# A nanobody against an Actinomycetes phage head-tail joining protein

The starting design was a 120-residue nanobody modelled against a phage head-tail joining protein from Actinomycetes. The target sequence may represent a single domain.

Target: MFFFDSLVRVRAGTRTDRGGNTVPDWSADKVVRVPVGQLNIQPSSQAEGSSTSSGAADPTRTAVVTGWRVQSAEGTRPDITAADRLEWRGMVLEVEGEVAEWSDPLTGAVHHVEFTMTRATG

Starting nanobody: QVQLQESGGGLVQAGGSLRLSCAASGSISSMDLVGWYRQAPGKQRELVAHSFSGGNTNYADSVKGRFTISRDNAKNTVYLQMNSLKPEDTAVYYCNALKYRDEGYADDYWGQGTQVTVSS

Predicted complex (target, then binder):
């Protein structure tokens, strides 16, 4: 497995909403963007395409990649959390679920991280 | 502090070409990432191209095969060669550079933008 991929991690700032709650602020002047290297990024999920113009499901539907698995190189622990967004290949992506940290069984230190990312809705 | 200045924008007919330049006041070779973004009226700013220091490049699907990002480290300049331009490419184009620091921090530099207008 090779770790030649890179992306940009985008982390929201914060703001106070009308109700006094602290909420994320995704405005361009509030986000913190960090380049992250030494990643392996591969397709992990697909959505079926179907023609609704014919009114029938087609069992040979064309698959479209909608999700990607990310794995960091051994000995690395990139600072990416489930709340972050990711810029990659002209897309804005979100972490699906959680960022899994895998430990070295001999030392207990983080060996690498893994997560899935999908296109952000919106 | 690094300052970025775009140039090379203008009016061009569909099917034409433009080359955008982004001059940096500091070293481009020390940046972990340089890139181009664009923003059309009424739309969110979108990523066009990234160039990472390791040589990896990424493009938005809408421009892949038509646009090429490149660097000239000796001139501290980033380029975007835009071929086969379409009216949908009309936008303000922004140059961006990121320099990684420690502990999840990076310096994030942006230019002021250059207008590209593609007429039908």
């Amino acid at each position: 497995m090779f770790f030649f991929d890179s992306l940009v991690r985008v982390r929201a700032g914060t703001r106070t909403d009308r109700g006094g709650n602290t909420v994320p602020d995704w405005s361009a002047d509030k986000v913190v963007r960090v380049p992250v290297g030494q990643l392996n990024i591969q397709p992990s999920s697909q959505a079926e395409g179907s023609s609704t113009s014919s009114g029938a499901a087609d069992p040979t539907r064309t698959a479209v990649v909608t999700g990607w698995r990310v794995q960091s190189a051994e000995g690395t622990r990139p600072d990416i959390t489930a709340a972050d967004r990711l810029e990659w290949r002209g897309m804005v992506l979100e972490v699906e679920g959680e960022v899994a940290e895998w430990s070295d069984p001999l030392t207990g230190a983080v060996h690498h991280v893994e997560f899935t990312m999908t296109r952000a809705t919106g | 502090q690094v300052q970025l200045q775009e140039s090379g924008g203008g009016l061009v007919q569909a099917g034409g070409s433009l080359r955008l330049s982004c001059a940096a006041s500091g070293s481009i070779s020390s940046m972990d990432l340089v890139g181009w973004y664009r923003q059309a009226p009424g739309k969110q700013r979108e990523l066009v191209a990234h160039s990472f220091s390791g040589g990896n490049t990424n493009y938005a699907d809408s421009v892949k095969g038509r646009f090429t990002i490149s660097r000239d480290n000796a001139k501290n300049t980033v380029y975007l060669q835009m071929n086969s331009l379409k009216p949908e490419d009309t936008a303000v184009y922004y140059c961006n550079a990121l320099k990684y620091r420690d502990e999840g921090y990076a310096d994030d530099y942006w230019g002021q933008g250059t207008q590209v207008t593609v007429s039908s």

Numbering is sequential along each chain and follows no antibody scheme. All structures and binding effects here came from computational prediction, not from experiments.

The nanobody lay across the target's strands and neighbouring loops. D32 of CDR1 rested on target P35, while H50 and F52 of CDR2 covered target S6, L7 and V8. CDR3 ran along target R33, V34 and P35. Framework Y37 hydrogen-bonded to target R33 and E87, and framework L47 and D61 met target G90 and R89, respectively.

Each mutant carried one nanobody substitution and was compared with the reference, the best design up to that point.

## CDR1 and CDR3 on the target strands

Changing L to M at position 33, in CDR1, greatly improved predicted binding. The leucine had only grazed target V8, whereas methionine packed against it. Its longer, unbranched side chain probably reached this hydrophobic surface more easily. The mutant became the reference.

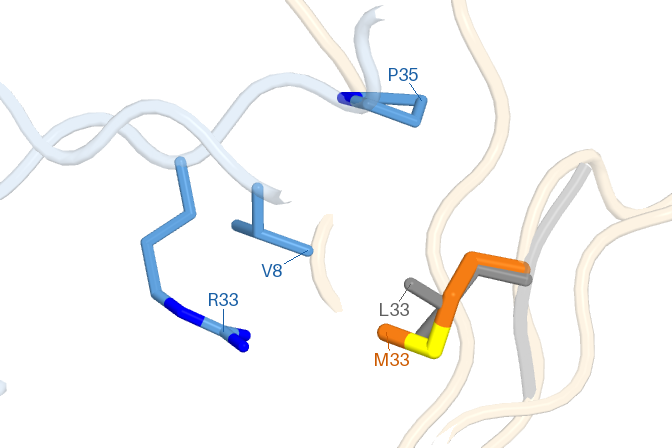
L to M at position 33 near target V8, R33 and P35, with the old side chain gray, the new one orange and target residues blue. These views use one predicted model apiece and draw its polar contacts as dashes; only those that persist from model to model count as bonds in the text.

With Y to Q at position 105, in CDR3, predicted binding was essentially unchanged. Tyrosine had brushed target V32 and V34, and glutamine brushed only V34, so the ring seemed to contribute little. Y105 stayed.

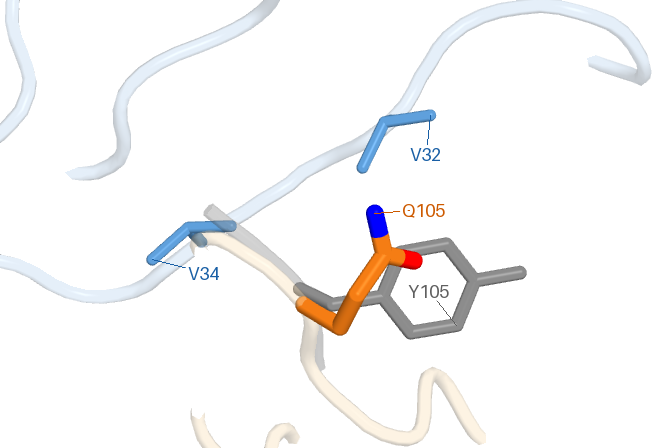
Y to Q at position 105, beside target V32 and V34.

The substitution of N to I at position 96, in CDR3, was predicted to impair binding severely. Asparagine had hydrogen-bonded to target R33, and the mutant could not be placed reliably. Isoleucine cannot accept that bond and probably left the arginine short of a polar partner.

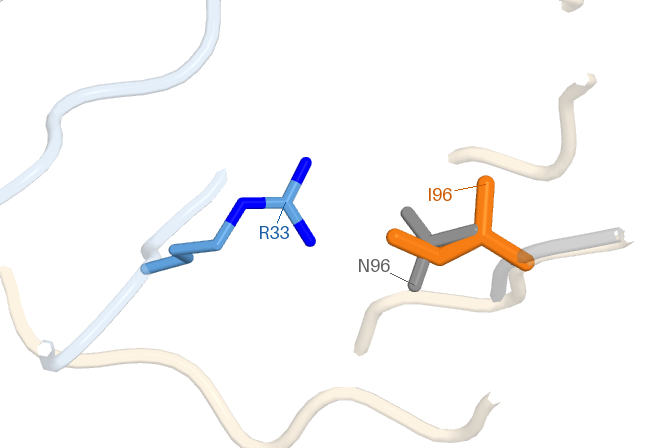
N to I at position 96, overlaid on the reference pose with target R33.

## CDR2 and the target's N-terminal segment

N to V at position 56, in CDR2, left predicted binding about level. A hydrogen bond to the backbone of target F4 gave way to faint contact with F4 and S6, suggesting that the bond was dispensable. The reference kept N56.

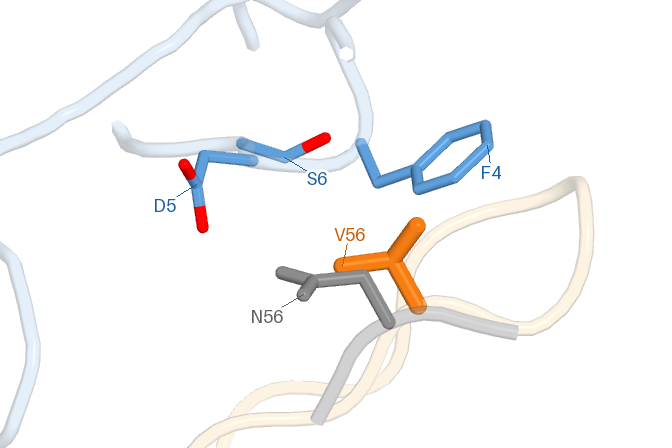
N to V at position 56, with target F4, D5 and S6.

Predicted binding was sharply reduced by F to T at position 52. This CDR2 phenylalanine had packed against target S6, L7 and V8, and with threonine no dependable binding mode emerged. A small, polar side chain presumably could not cover the same surface.

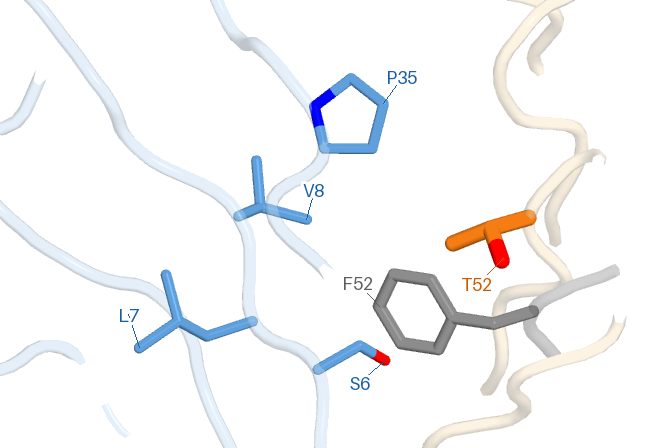
F to T at position 52, with target S6, L7, V8 and P35.

For N to K at position 56, predicted binding was strongly reduced. Lysine lost the bond to target F4 and barely reached that residue, and nanobody N58 lost its hydrogen bond to the backbone of target R89. Since valine had given up the F4 bond harmlessly, lysine's charge or the disturbance at N58 was the likelier cause.

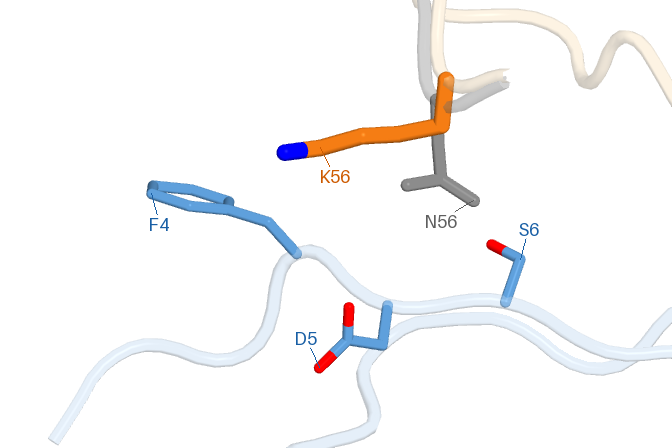
N to K at position 56, near target F4, D5 and S6.

## Around the target's charged residues

E to V at position 103, in CDR3, made no appreciable difference to predicted binding. Glutamate had skimmed target D79, and valine packed against it. Removing a like charge might have been expected to help, but the closer contact brought no clear benefit, and E103 remained.

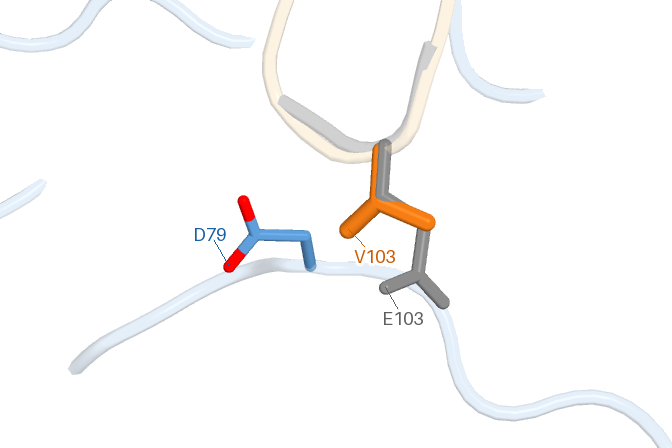
E to V at position 103, next to target D79.

Replacing H with M at position 50, in CDR2, was predicted to impair binding badly. Histidine had packed against both target V8 and E87, and the mutant's placement was uncertain. A flexible, nonpolar chain may have been a poor match for a site that was partly hydrophobic and partly acidic.

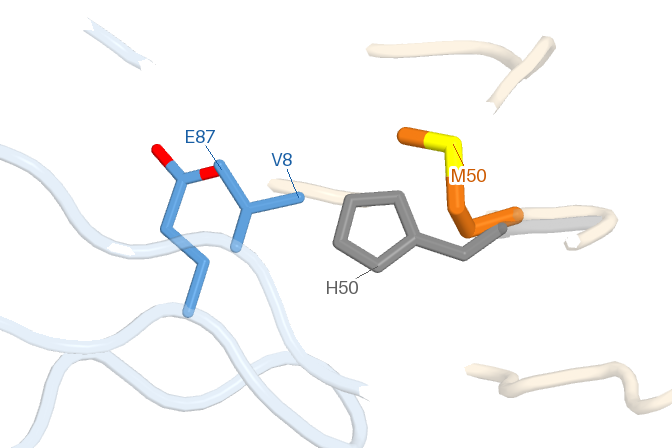
H to M at position 50, overlaid on the reference pose with target V8 and E87.

D to T at position 108, in CDR3, caused a large reduction in predicted binding. Aspartate had formed a salt bridge with target R33, which neutral threonine could not replace, and no reliable complex was obtained. As at position 96, the arginine appeared to need its partner.

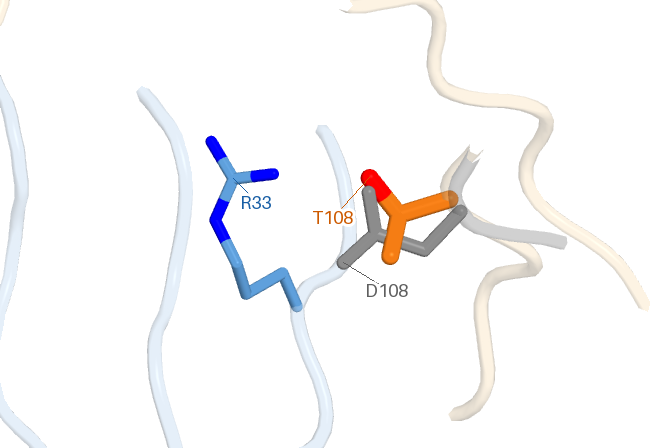
D to T at position 108, overlaid on the reference pose with target R33.

With H to D at position 50, predicted binding was also greatly reduced. The histidine's packing on target V8 and E87 gave way to an unresolved pose. Aspartate may have repelled E87, but together with the methionine result this pointed to a need for the polar ring itself.

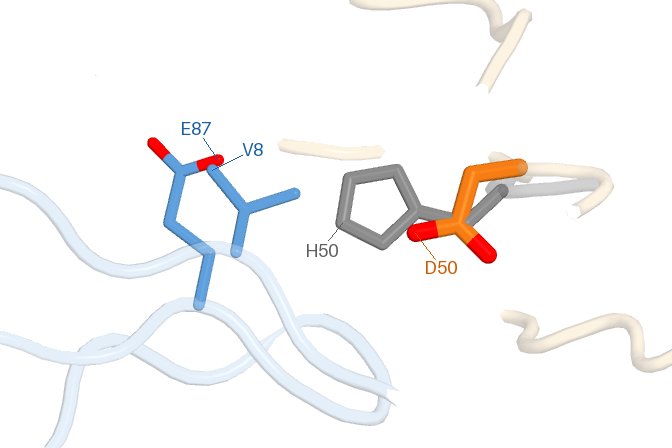
H to D at position 50, superimposed on the reference pose with target V8 and E87.

## The CDR3 loop

G to H at position 104 improved predicted binding. Glycine had made only glancing contact with target R9, V32, V34 and D79, whereas histidine packed against D79 and hydrogen-bonded to it. Nanobody Y100 also gained packing on target P35, and E103 on D79. A hydrogen-bond donor facing the carboxylate plausibly settled the loop. This mutant, carrying M33 and H104, became the reference.

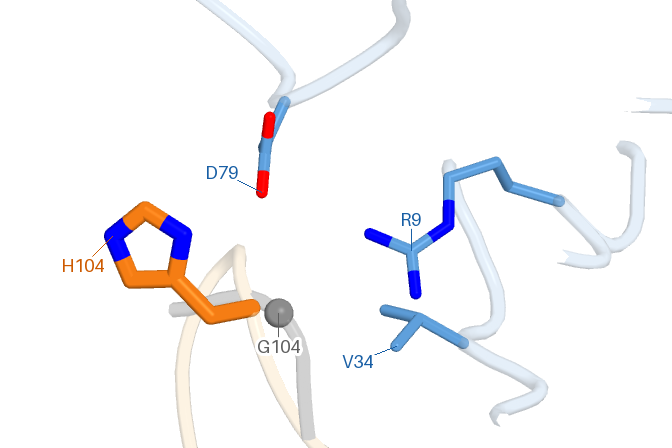
G to H at position 104, with target R9, V34 and D79.

Predicted binding held steady after Y to I at position 105. Both side chains only brushed target V32 and V34. The backbone of nanobody H104 gained a hydrogen bond to target R9, and nanobody W110 packed on target R33, without evident benefit. The substitution was not kept.

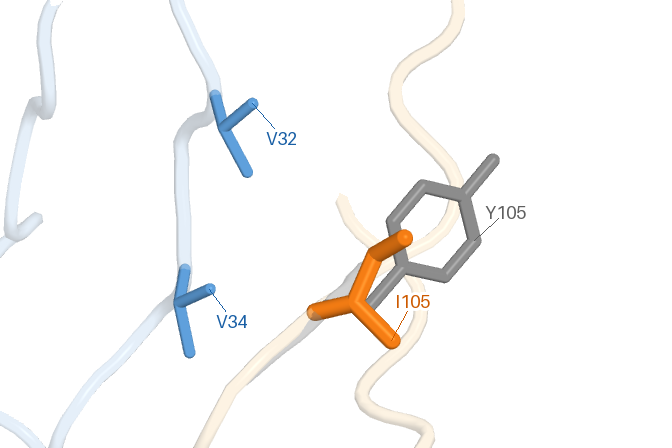
Y to I at position 105, beside target V32 and V34.

L to I at position 98 was predicted to impair binding greatly. Leucine had packed against target V8, R33 and P35, but isoleucine lost V8, probably because it branches closer to the backbone. A salt bridge from nanobody D61 to target R89 and a hydrogen bond from the E103 backbone to target R9 appeared but did not compensate.

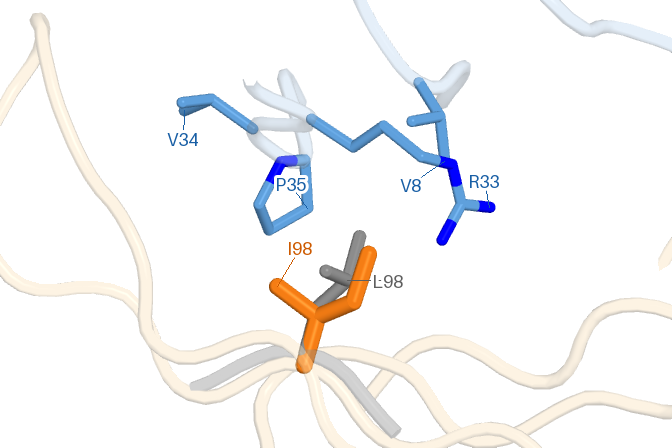
L to I at position 98, among target V8, R33, V34 and P35.

## CDR2 and CDR1 around target residues 4 to 8

N to Q at position 56 left predicted binding much the same. In place of the bond to target F4, glutamine packed on target D5 and hydrogen-bonded to the backbone of S6. The exchange appeared even, and N56 was retained.

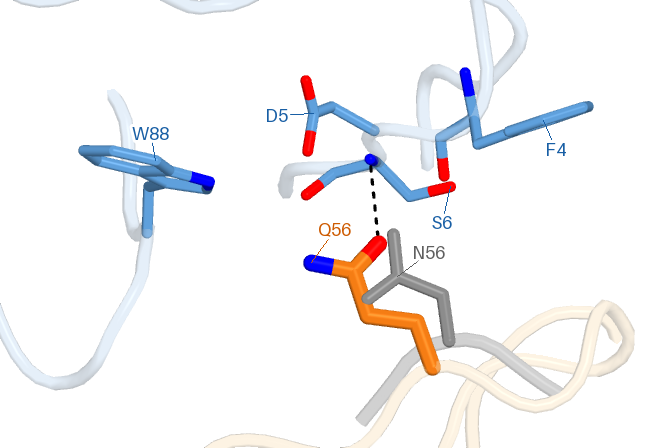
N to Q at position 56, with target F4, D5, S6 and W88.

Predicted binding was greatly reduced by F to L at position 52. In this reference, phenylalanine lay against target S6, L7, V8 and P35, while the leucine mutant had no trustworthy pose. Hydrophobicity alone seemed insufficient without the broad, flat ring.

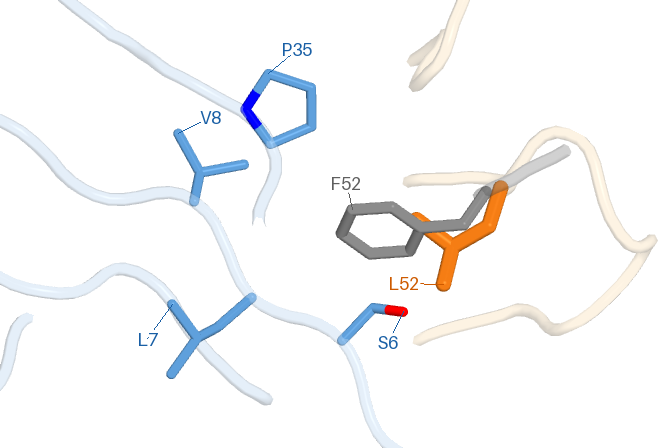
F to L at position 52, overlaid on the reference pose with target S6, L7, V8 and P35.

F to Y at position 52 likewise reduced predicted binding heavily. Although tyrosine kept the ring that had covered target S6 to V8 and P35, the complex could not be modelled with confidence. Its hydroxyl may have lacked room or a partner, implying a close fit around phenylalanine.

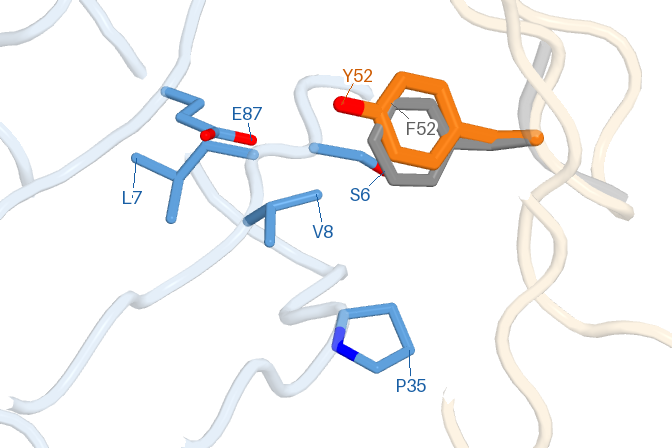
F to Y at position 52, overlaid on the reference pose with target S6, L7, V8, P35 and E87.

Reverting M to L at position 33 reduced predicted binding. Packing against target V8 dwindled to a light touch, and nanobody F52 lost its own packing on V8. Methionine thus seemed both to contact the valine and to support the ring, and it was retained.

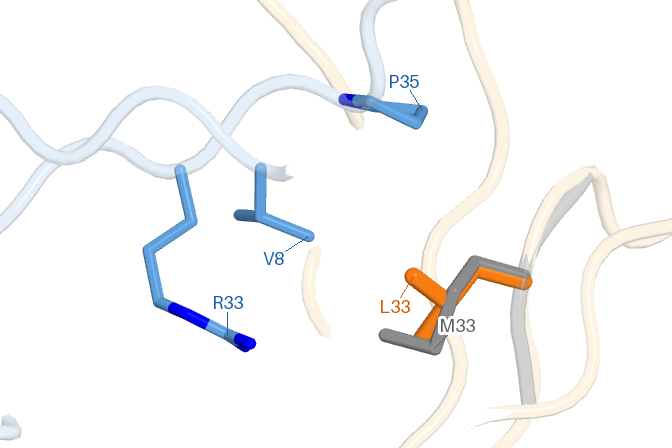
M to L at position 33, near target V8, R33 and P35.

## The final design

The best design carried L to M at position 33 and G to H at position 104. Its interface was modelled with confidence, and predicted binding was greatly improved over the start.

Final nanobody: QVQLQESGGGLVQAGGSLRLSCAASGSISSMDMVGWYRQAPGKQRELVAHSFSGGNTNYADSVKGRFTISRDNAKNTVYLQMNSLKPEDTAVYYCNALKYRDEHYADDYWGQGTQVTVSS

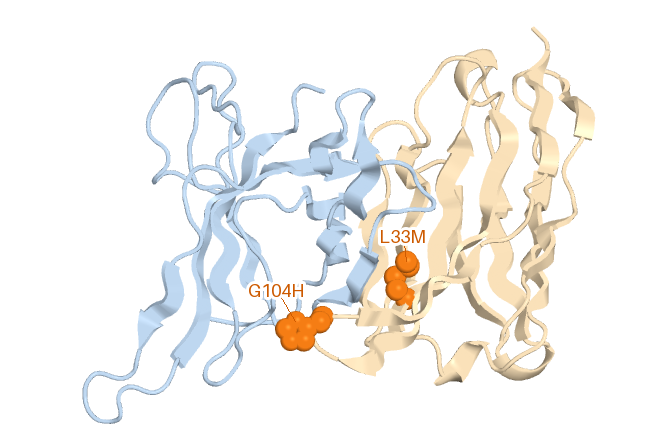
The final complex, with the target pale blue, the nanobody pale orange and the side chains that differ from the start as orange spheres.

## What the predictions favored

The predictions favored closely fitted packing around target V8, supplied by nanobody M33, H50, F52 and L98. Position 33 preferred methionine's reach, position 50 a polar ring beside target E87, position 52 an unsubstituted phenyl ring, and position 98 leucine's branching. Even conservative replacements at 52 and 98 were costly.

Target R33 called for a hydrogen-bond acceptor at nanobody position 96 and a negative charge at 108, while target D79 favored histidine over glycine at 104. Positions 103 and 105 tolerated the substitutions tried, and 56 accepted valine or glutamine. The changes to avoid were loosening the packing on V8, removing the polar partners of R33, replacing the rings at 50 or 52, and placing lysine at 56.